The target is the thiol:disulfide interchange protein DsbA from Burkholderia cepacia.

Target sequence: SPAAPASGKDFEVMKSPQPVSAPAGKVEVIEFFWYGCPHCYEFEPTIEAWVKKQGNNIDFKRVPVAFRDDFLPHSKLFYAVSALGISEKVTPAIFNAIHKQKNYLLTPQAQADFLATQGVDKKKFMDAYNSFSVQGEVNQSAKLLKDYAIDGVPTVVVQGKYKTGPAYTNSIPGTAQVLDFLVKQVQDKKL

Starting minibinder sequence: MTKEEREFEKAFKEFFEKLEKVREINKEYVETKDPEKFDQLLMAFKDLVETFKDMSEDVVLILKPFVRMEIKLIEKLKKELEAQ

Predicted starting complex, target first:
């Protein structure tokens, strides 16, 4: 069938919708991701450009996924660079380090060393990494994974209710088109 | 780092490298529709799953969702190939 994205094919309606915390007038969009995932790496340029295109239409957030405690350093990395206000700036470099350079960044020391090459002060990074604030965010992310029933990454959730991603569409450009559709439907109150 | 942690990290890196290979060949097949690339995709997927033979049960359980995602994507491609 031509045309509009279809529930059950291009996106899924969540059984247990989650509270939306976006400011009034904005559609909440959450990407669940993991720096170590090749699908997330492939998706990163597209979701980044899409978020930029949407601008004030959306309130965009990322939630890191840790499948095992040994990989919690990647979640801590995300929240540490977010606390320093540099996540958007360094995210392409982090993905590239892991997937192209095979520098897996699985220890805070490896992360600090790498981020120093990106102009980030090692002490500032380590302080953020070890902070109570970052630990609290990591704990909350684990709760969110359960509440949203996330079983794969990348998964993008629109308005706490509509899940999509490259696995639903079999197409990275197609995922951006589904996201356009969902945001518009939510804005027009058709969903 | 314990021996168990070192072995886990090595196994995970190996799984990841195989998964990246699957993703590369998948992309090449989608771009070319060459049946030989689809055969290569199935071989790369088999190599990915075979990394599990050297892993403990708890590691396998953590990595299975990645394999299930690849199965879904391959099944979609197989249906498209058969419809041609």
């Amino acid at each position: 069938s031509p045309a509009a994205p279809a529930s059950g094919k291009d996106f899924e309606v969540m059984k247990s919708p989650q509270p939306v915390s976006a400011p009034a007038g904005k559609v909440e969009v959450i990407e669940f991701f993991w720096y170590g995932c090749p699908h997330c790496y492939e998706f990163e340029p597209t979701i980044e450009a899409w978020v930029k295109k949407q601008g004030n239409n959306i309130d965009f957030k990322r939630v890191p996924v840790a499948f095992r405690d040994d990989f919690l350093p990647h979640s801590k990395l995300f929240y540490a660079v977010s606390a320093l206000g540099i996540s958007e700036k360094v995210t392409p470099a982090i993905f590239n380090a892991i997937h192209k350079q095979k520098n897996y960044l699985l220890t805070p020391q490896a992360q600090a060393d790498f981020l120093a090459t990106q102009g980030v002060d090692k002490k500032k990074f380590m302080d953020a990494y070890n902070s109570f604030s970052v630990q609290g965010e990591v704990n909350q992310s684990a709760k969110l994974l359960k509440d949203y029933a996330i079983d794969g990454v990348p998964t993008v959730v629109v308005q706490g209710k509509y899940k999509t991603g490259p696995a639903y569409t079999n197409s990275i450009p197609g995922t951006a088109q589904v996201l356009d559709f969902l945001v518009k439907q939510v804005q027009d109150k058709k969903l | 780092m314990t021996k168990e942690e070192r072995e886990f990290e090595k196994a995970f890196k190996e799984f990841f490298e195989k998964l990246e290979k699957v993703r590369e060949i998948n992309k090449e097949y989608v771009e070319t529709k060459d049946p030989e690339k689809f055969d290569q995709l199935l071989m790369a997927f088999k190599d990915l799953v075979e990394t599990f033979k050297d892993m403990s049960e708890d590691v396998v359980l953590i990595l299975k969702p990645f394999v299930r995602m690849e199965i879904k994507l391959i099944e979609k491609l197989k249906k498209e190939l058969e419809a041609q």

Nothing here was measured at the bench; all structures and outcomes are computed predictions.

The first design carried F12K, in helix 1 of the binder. The starting protein could not be placed reliably on the target, so F12 had no assignable partners. With F12K, the predicted affinity stayed as poor as it was. The placement remained uncertain, and the starting sequence stayed as the reference.

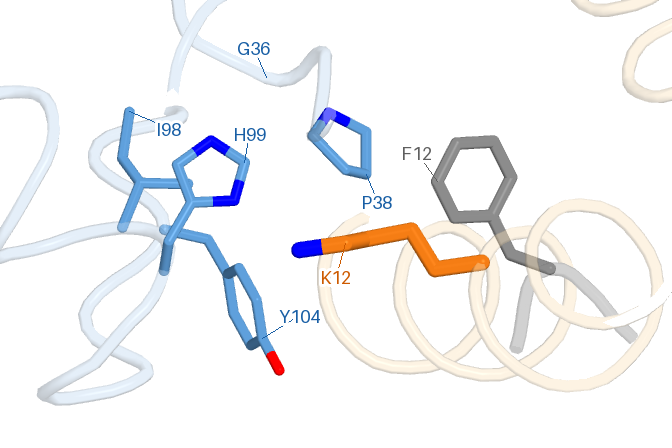
F12K, with the old binder laid onto the new pose: the old side chain is gray, the new one orange, and target residues G36, P38, I98, H99 and Y104 blue. Here and below, any dashes link polar atoms that lie close in one sampled model; the text goes by what most predictions agree on, which may be fewer bonds.

Next came I62D, replacing a helix 3 isoleucine whose partners were likewise undefined. The call on predicted binding was flat. There was still no trustworthy complex to interpret, and the substitution was dropped.

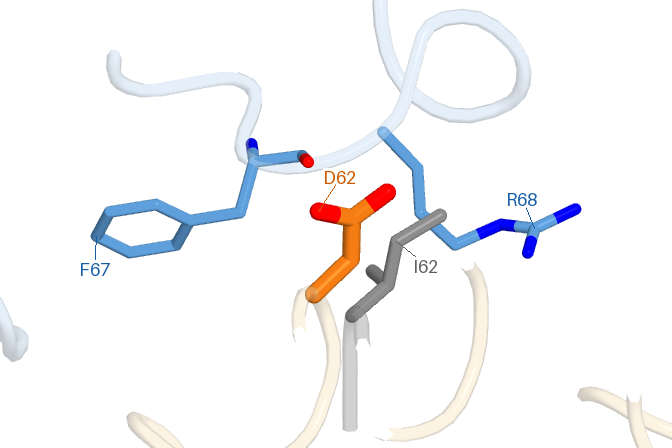
I62D, shown with target residues F67 and R68.

R23M/M69Q changed one residue each in helices 1 and 3, again with no established contacts beforehand. This variant was predicted to bind far more tightly and became the reference. The binder now had a defined position: its M23 lay against the target's P38, H39 and E42, while its Q69 rested on target G152 and hydrogen-bonded to the backbone of V153. Methionine plausibly suited the proline and histidine rings, and glutamine supplied an amide for an exposed main chain, but their contributions could not be separated.

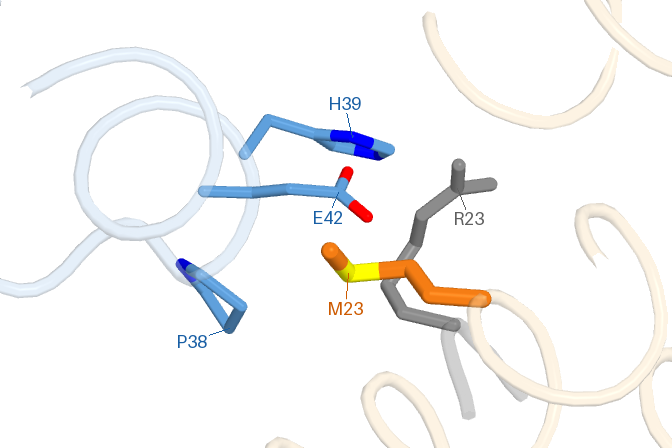
R23M, shown with target residues P38, H39 and E42.

M23S put a small hydroxyl side chain where methionine had covered the target's P38, H39 and E42. The result was a looser predicted binder, and M23 was retained. The serine still touched P38 and hydrogen-bonded to E42, but no longer reached H39; elsewhere, binder E9 and F12 lost target Y104. A new hydrogen bond apparently did not repay the lost nonpolar coverage.

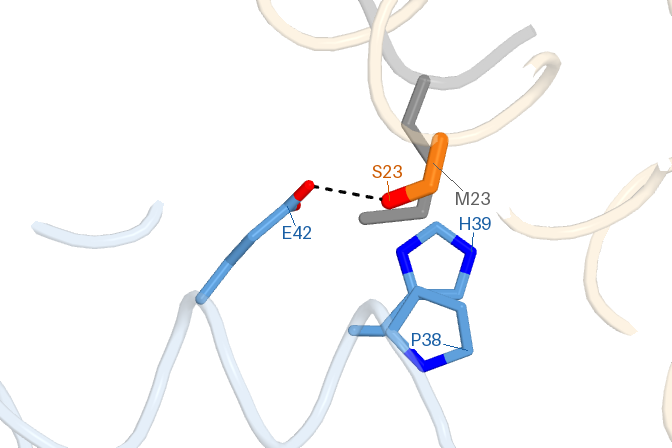
M23S, shown with target residues P38, H39 and E42.

P65Y exchanged the helix 3 proline, which sat against the target's F67, for an aromatic residue. It left the binder far weaker in the prediction and was discarded. The complex could no longer be modelled with confidence, perhaps because the helix approached the target too closely there to accommodate a tyrosine.

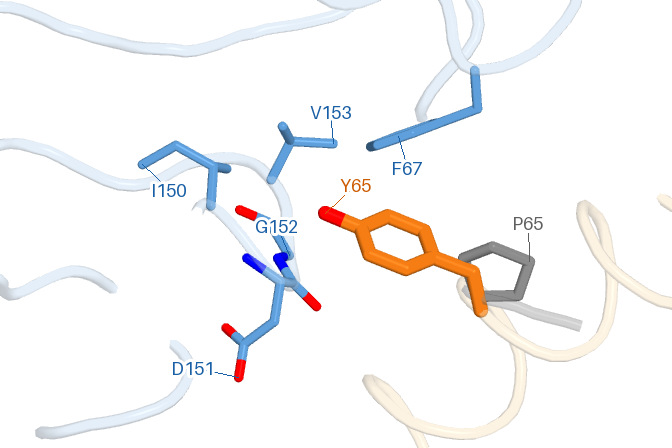
P65Y, shown with target residues F67, I150, D151, G152 and V153.

K13E/I62V reversed the charge of a helix 1 lysine lying on the target's Y104 and trimmed the isoleucine that met target R68, D70 and F71. Following these substitutions, the binder was expected to hold about as tightly as the reference, which stood. Binder E13 formed a salt bridge with target K102, and V62 kept R68 and F71 but lost D70. Target K102 also gained binder E17 while losing E20, so the charge pairs may have been rearranged for little net benefit.

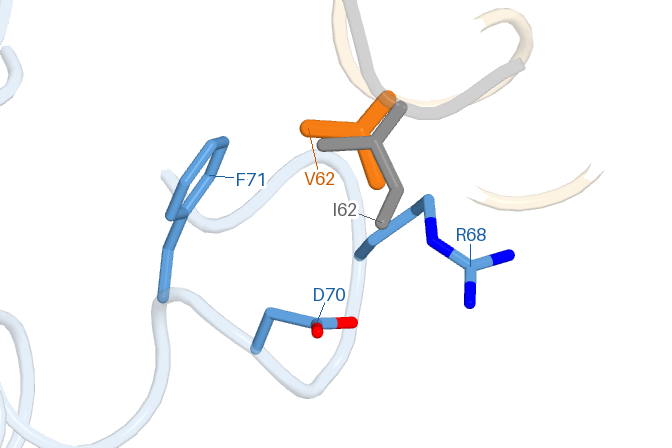
I62V, shown with target residues R68, D70 and F71.

L73M altered a helix 3 leucine whose only partner was the target's A167. With L73M, the predicted affinity rose, and this design became the reference. The methionine kept A167 and reached target H39, and its backbone hydrogen-bonded to target N170. The longer, unbranched side chain probably spanned a gap that leucine could not.

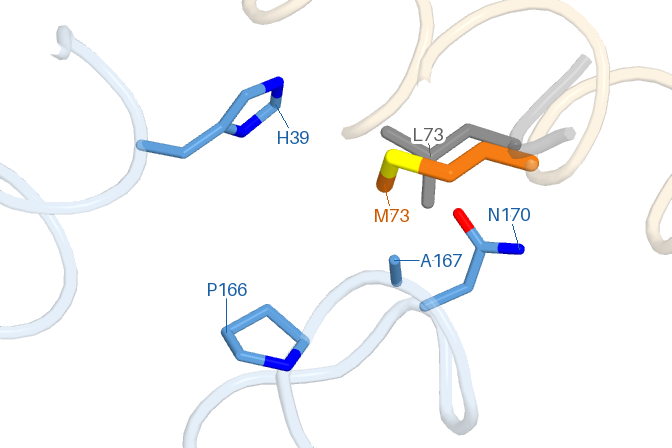
L73M, shown with target residues H39, P166, A167 and N170.

R6K/K27R/I62S combined three substitutions. In helix 1, R6 had no lasting contact and K27 paired with the target's E42; in helix 3, I62 lay against target R68, D70 and F71. Predicted binding was up, and all three were carried forward. K6 remained uninvolved, R27 preserved the salt bridge, and S62 both touched and hydrogen-bonded to target R68. That arginine also gained a salt bridge to binder D58 and a contact with binder F8. Better polar surroundings for R68 seem the likeliest explanation, although I62S was not tested alone.

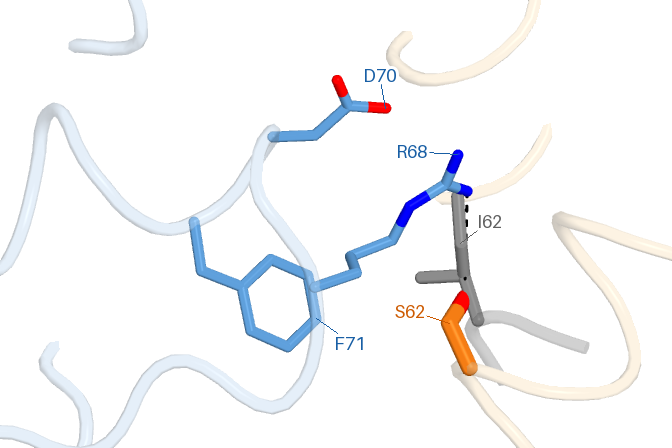
I62S, shown with target residues R68, D70 and F71.

F66W/K76N changed two helix 3 residues. F66 had nestled against the target's W34, C37 and F67. K76 had paired with target D10, hydrogen-bonded to the backbones of K9 and Y168, and lain along Y168 and T169. What emerged was a far looser binder in the model, and neither substitution was kept. The tryptophan retained W34 and C37 but traded F67 for G36 and P38, while the asparagine made only a hydrogen bond to the backbone of target A167. Binder F16 also lost target W34. An oversized ring, the loss of the lysine's reach and charge, or both could have been responsible.

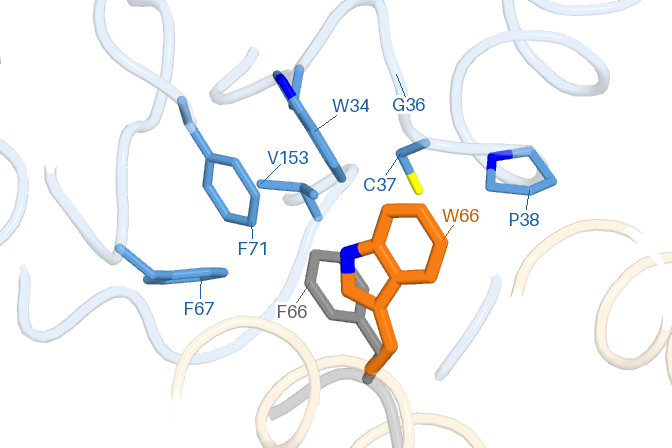
F66W, shown with target residues including W34, G36, C37, P38 and F67.

K72R/I74V also lay in helix 3, where K72 leaned on the target's A167 and Y168 and I74 had no consistent partner. The variant was predicted to bind about as tightly as the reference and was not adopted. R72 kept both contacts and added a salt bridge to target D151, while V74 stayed out of the interface. An exposed ion pair often barely repays the cost of shedding water, which may have been the case here.

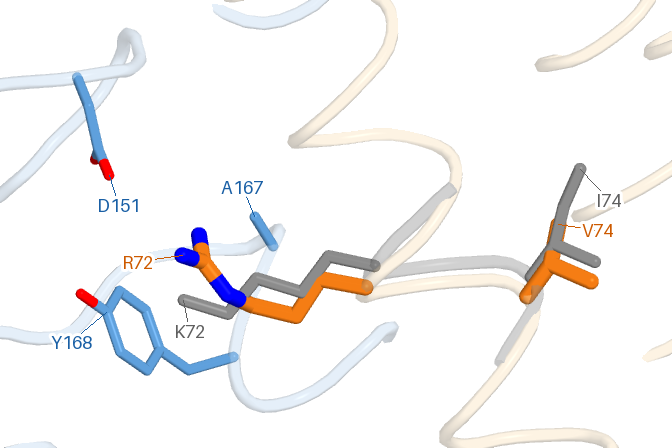
K72R/I74V, shown with target residues D151, A167 and Y168.

F8H placed a smaller, more polar ring in helix 1, where phenylalanine had contacted the target's R68, D70, F71 and L106. It left the binder slightly stronger by prediction and gave the new reference. The histidine only grazed R68 and D70, while binder F12 picked up target R68 and let go of W34 and Y104. The contacts do not readily explain this small gain, but they suggest that the packing of F8 was dispensable.

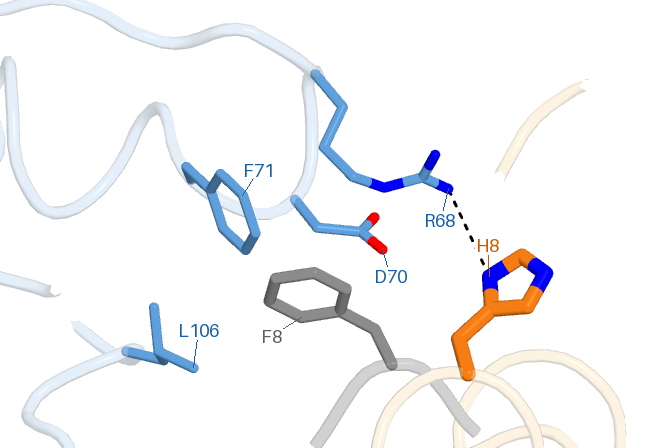
F8H, shown with target residues R68, D70, F71 and L106.

S62D introduced a carboxylate where the binder's serine had touched and hydrogen-bonded to target R68. Following S62D, the binder was expected to bind less tightly, so serine stayed. The aspartate did form a salt bridge with R68, but the one from binder D58 disappeared. Two acids a helical turn apart probably competed for the same arginine and may have repelled each other.

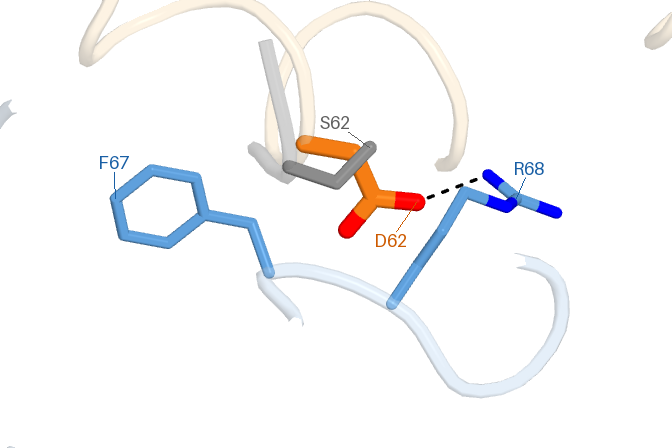
S62D, shown with target residues F67 and R68.

D54G removed a helix 2 side chain with no persistent target contact. With D54G, the computed affinity stayed about where it was, and the reference was unchanged. Glycine found no partner either, although binder K76 gained a hydrogen bond to the backbone of target K9. The position was presumably too far from the interface to matter much.

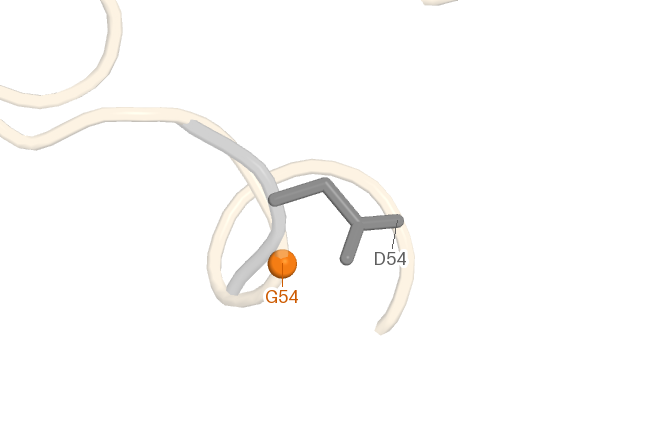
D54G, with no target residue near enough to be drawn.

H8F/K10E/S62D changed the histidine that brushed the target's R68 and D70, a helix 1 lysine without a regular partner, and the serine bonded to R68. The predicted call was essentially flat, and the reference stood. The binder shifted on the target, with F8 meeting target F71, Y104 and L106, and binder T2 and E4 reaching target T107. E10 remained free and D62 paired with R68. Binder D58 lost its salt bridge, and binder N26 and Q69 lost their hydrogen bonds to target N170 and V153, respectively. New packing near the binder's N terminus may have offset those losses.

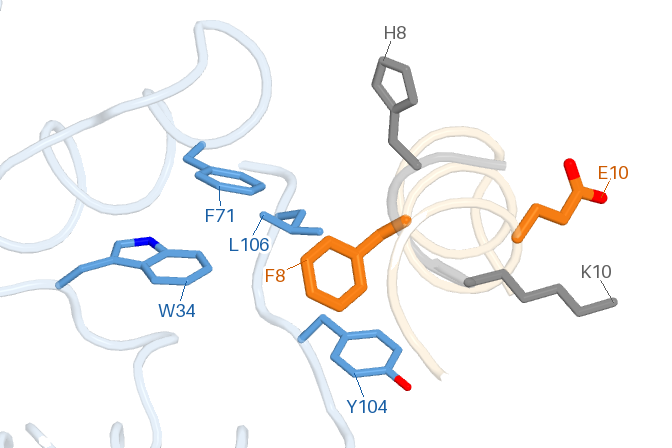
H8F/K10E, with the old binder laid onto the new pose, shown with target residues W34, F71, Y104 and L106.

H8E put an acid in place of the same histidine at the fringe of the target's R68 and D70. This variant was modelled as binding about as tightly as the reference and was not taken forward. The glutamate made no stable contact; binder D58 lost its bridge to R68, and binder K76 gained a hydrogen bond to the backbone of target K9. Position 8 appeared to contribute little directly.

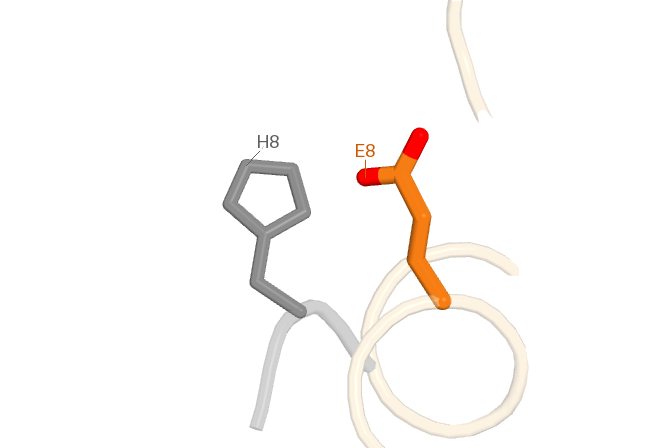
H8E, with the old binder laid onto the new pose and no target residue near enough to be drawn.

P65D replaced the binder proline resting on target F67 with a short, charged side chain. The outcome was a far looser predicted binder, and proline was retained. As with tyrosine, no reliable placement remained, so bulk alone could not explain both results. The site probably favored a compact nonpolar residue, or depended on the local backbone shape that proline imposed.

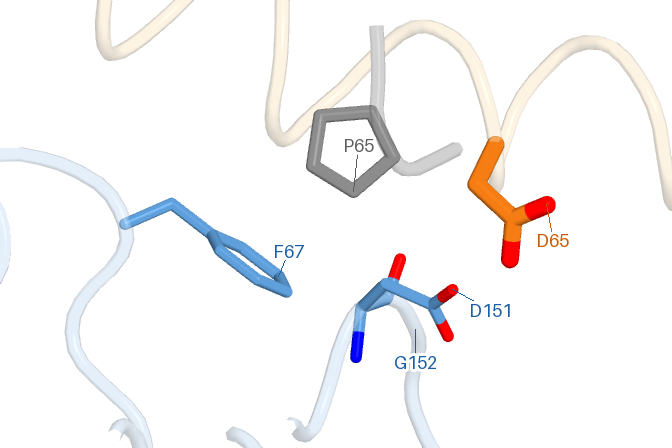
P65D, shown with target residues F67, D151 and G152.

E70S shortened a helix 3 glutamate that lay against the target's H39 and hydrogen-bonded to it. The substitution left a far weaker predicted binder and was rejected. Serine scarcely reached H39. Binder F66 gained target V153, but binder F12, E20 and L77 lost their respective contacts with target F71, K102 and N170. Such scattered losses suggest that the glutamate's hold on H39 helped seat the whole binder.

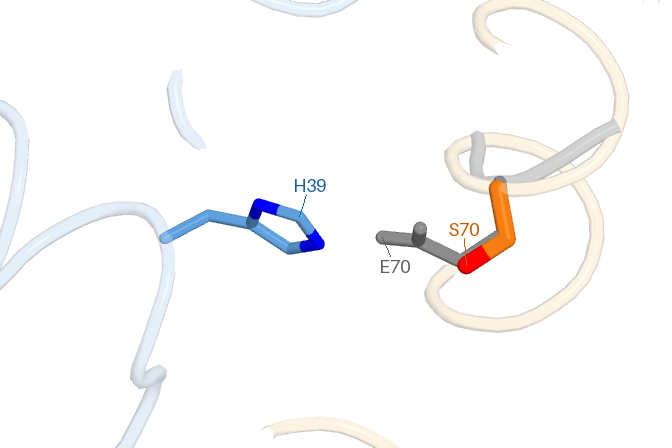
E70S, shown with target residue H39.

The best design overall was the reference established by F8H. It carried R6K/F8H/R23M/K27R/I62S/M69Q/L73M and was predicted to bind far better than the start, with a confidently modelled interface.

Final sequence: MTKEEKEHEKAFKEFFEKLEKVMEINREYVETKDPEKFDQLLMAFKDLVETFKDMSEDVVLSLKPFVRQEIKMIEKLKKELEAQ

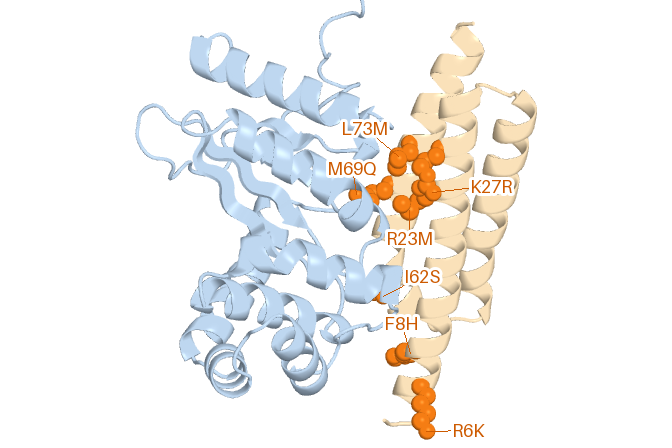
The final complex, with the target pale blue, the binder pale orange, and side chains that differ from the start as orange spheres.

The predictions favored a binder that used helices 1 and 3 to cover the target's W34, C37, P38, H39 and F67 with nonpolar side chains. On the binder, that meant aromatic rings at F16 and F66, leucine at 19, a compact proline at 65, and flexible methionines at 23 and 73, both reaching target H39. They also favored polar residues of suitable length: binder E70 for target H39, Q69 for the backbone of target V153, and S62 with D58 for target R68. Around these, binder E20, R27 and K76 complemented the charges of target K102, E42 and D10, although those pairs were not tested individually.

Binder positions 8 and 54 tolerated change, and an added salt bridge from position 72 brought no evident gain. The predictions argued against replacing P65, shortening M23 or E70 to serine, putting an acid at 62 beside D58 without other changes, and combining a larger ring at 66 with a short neutral residue at 76.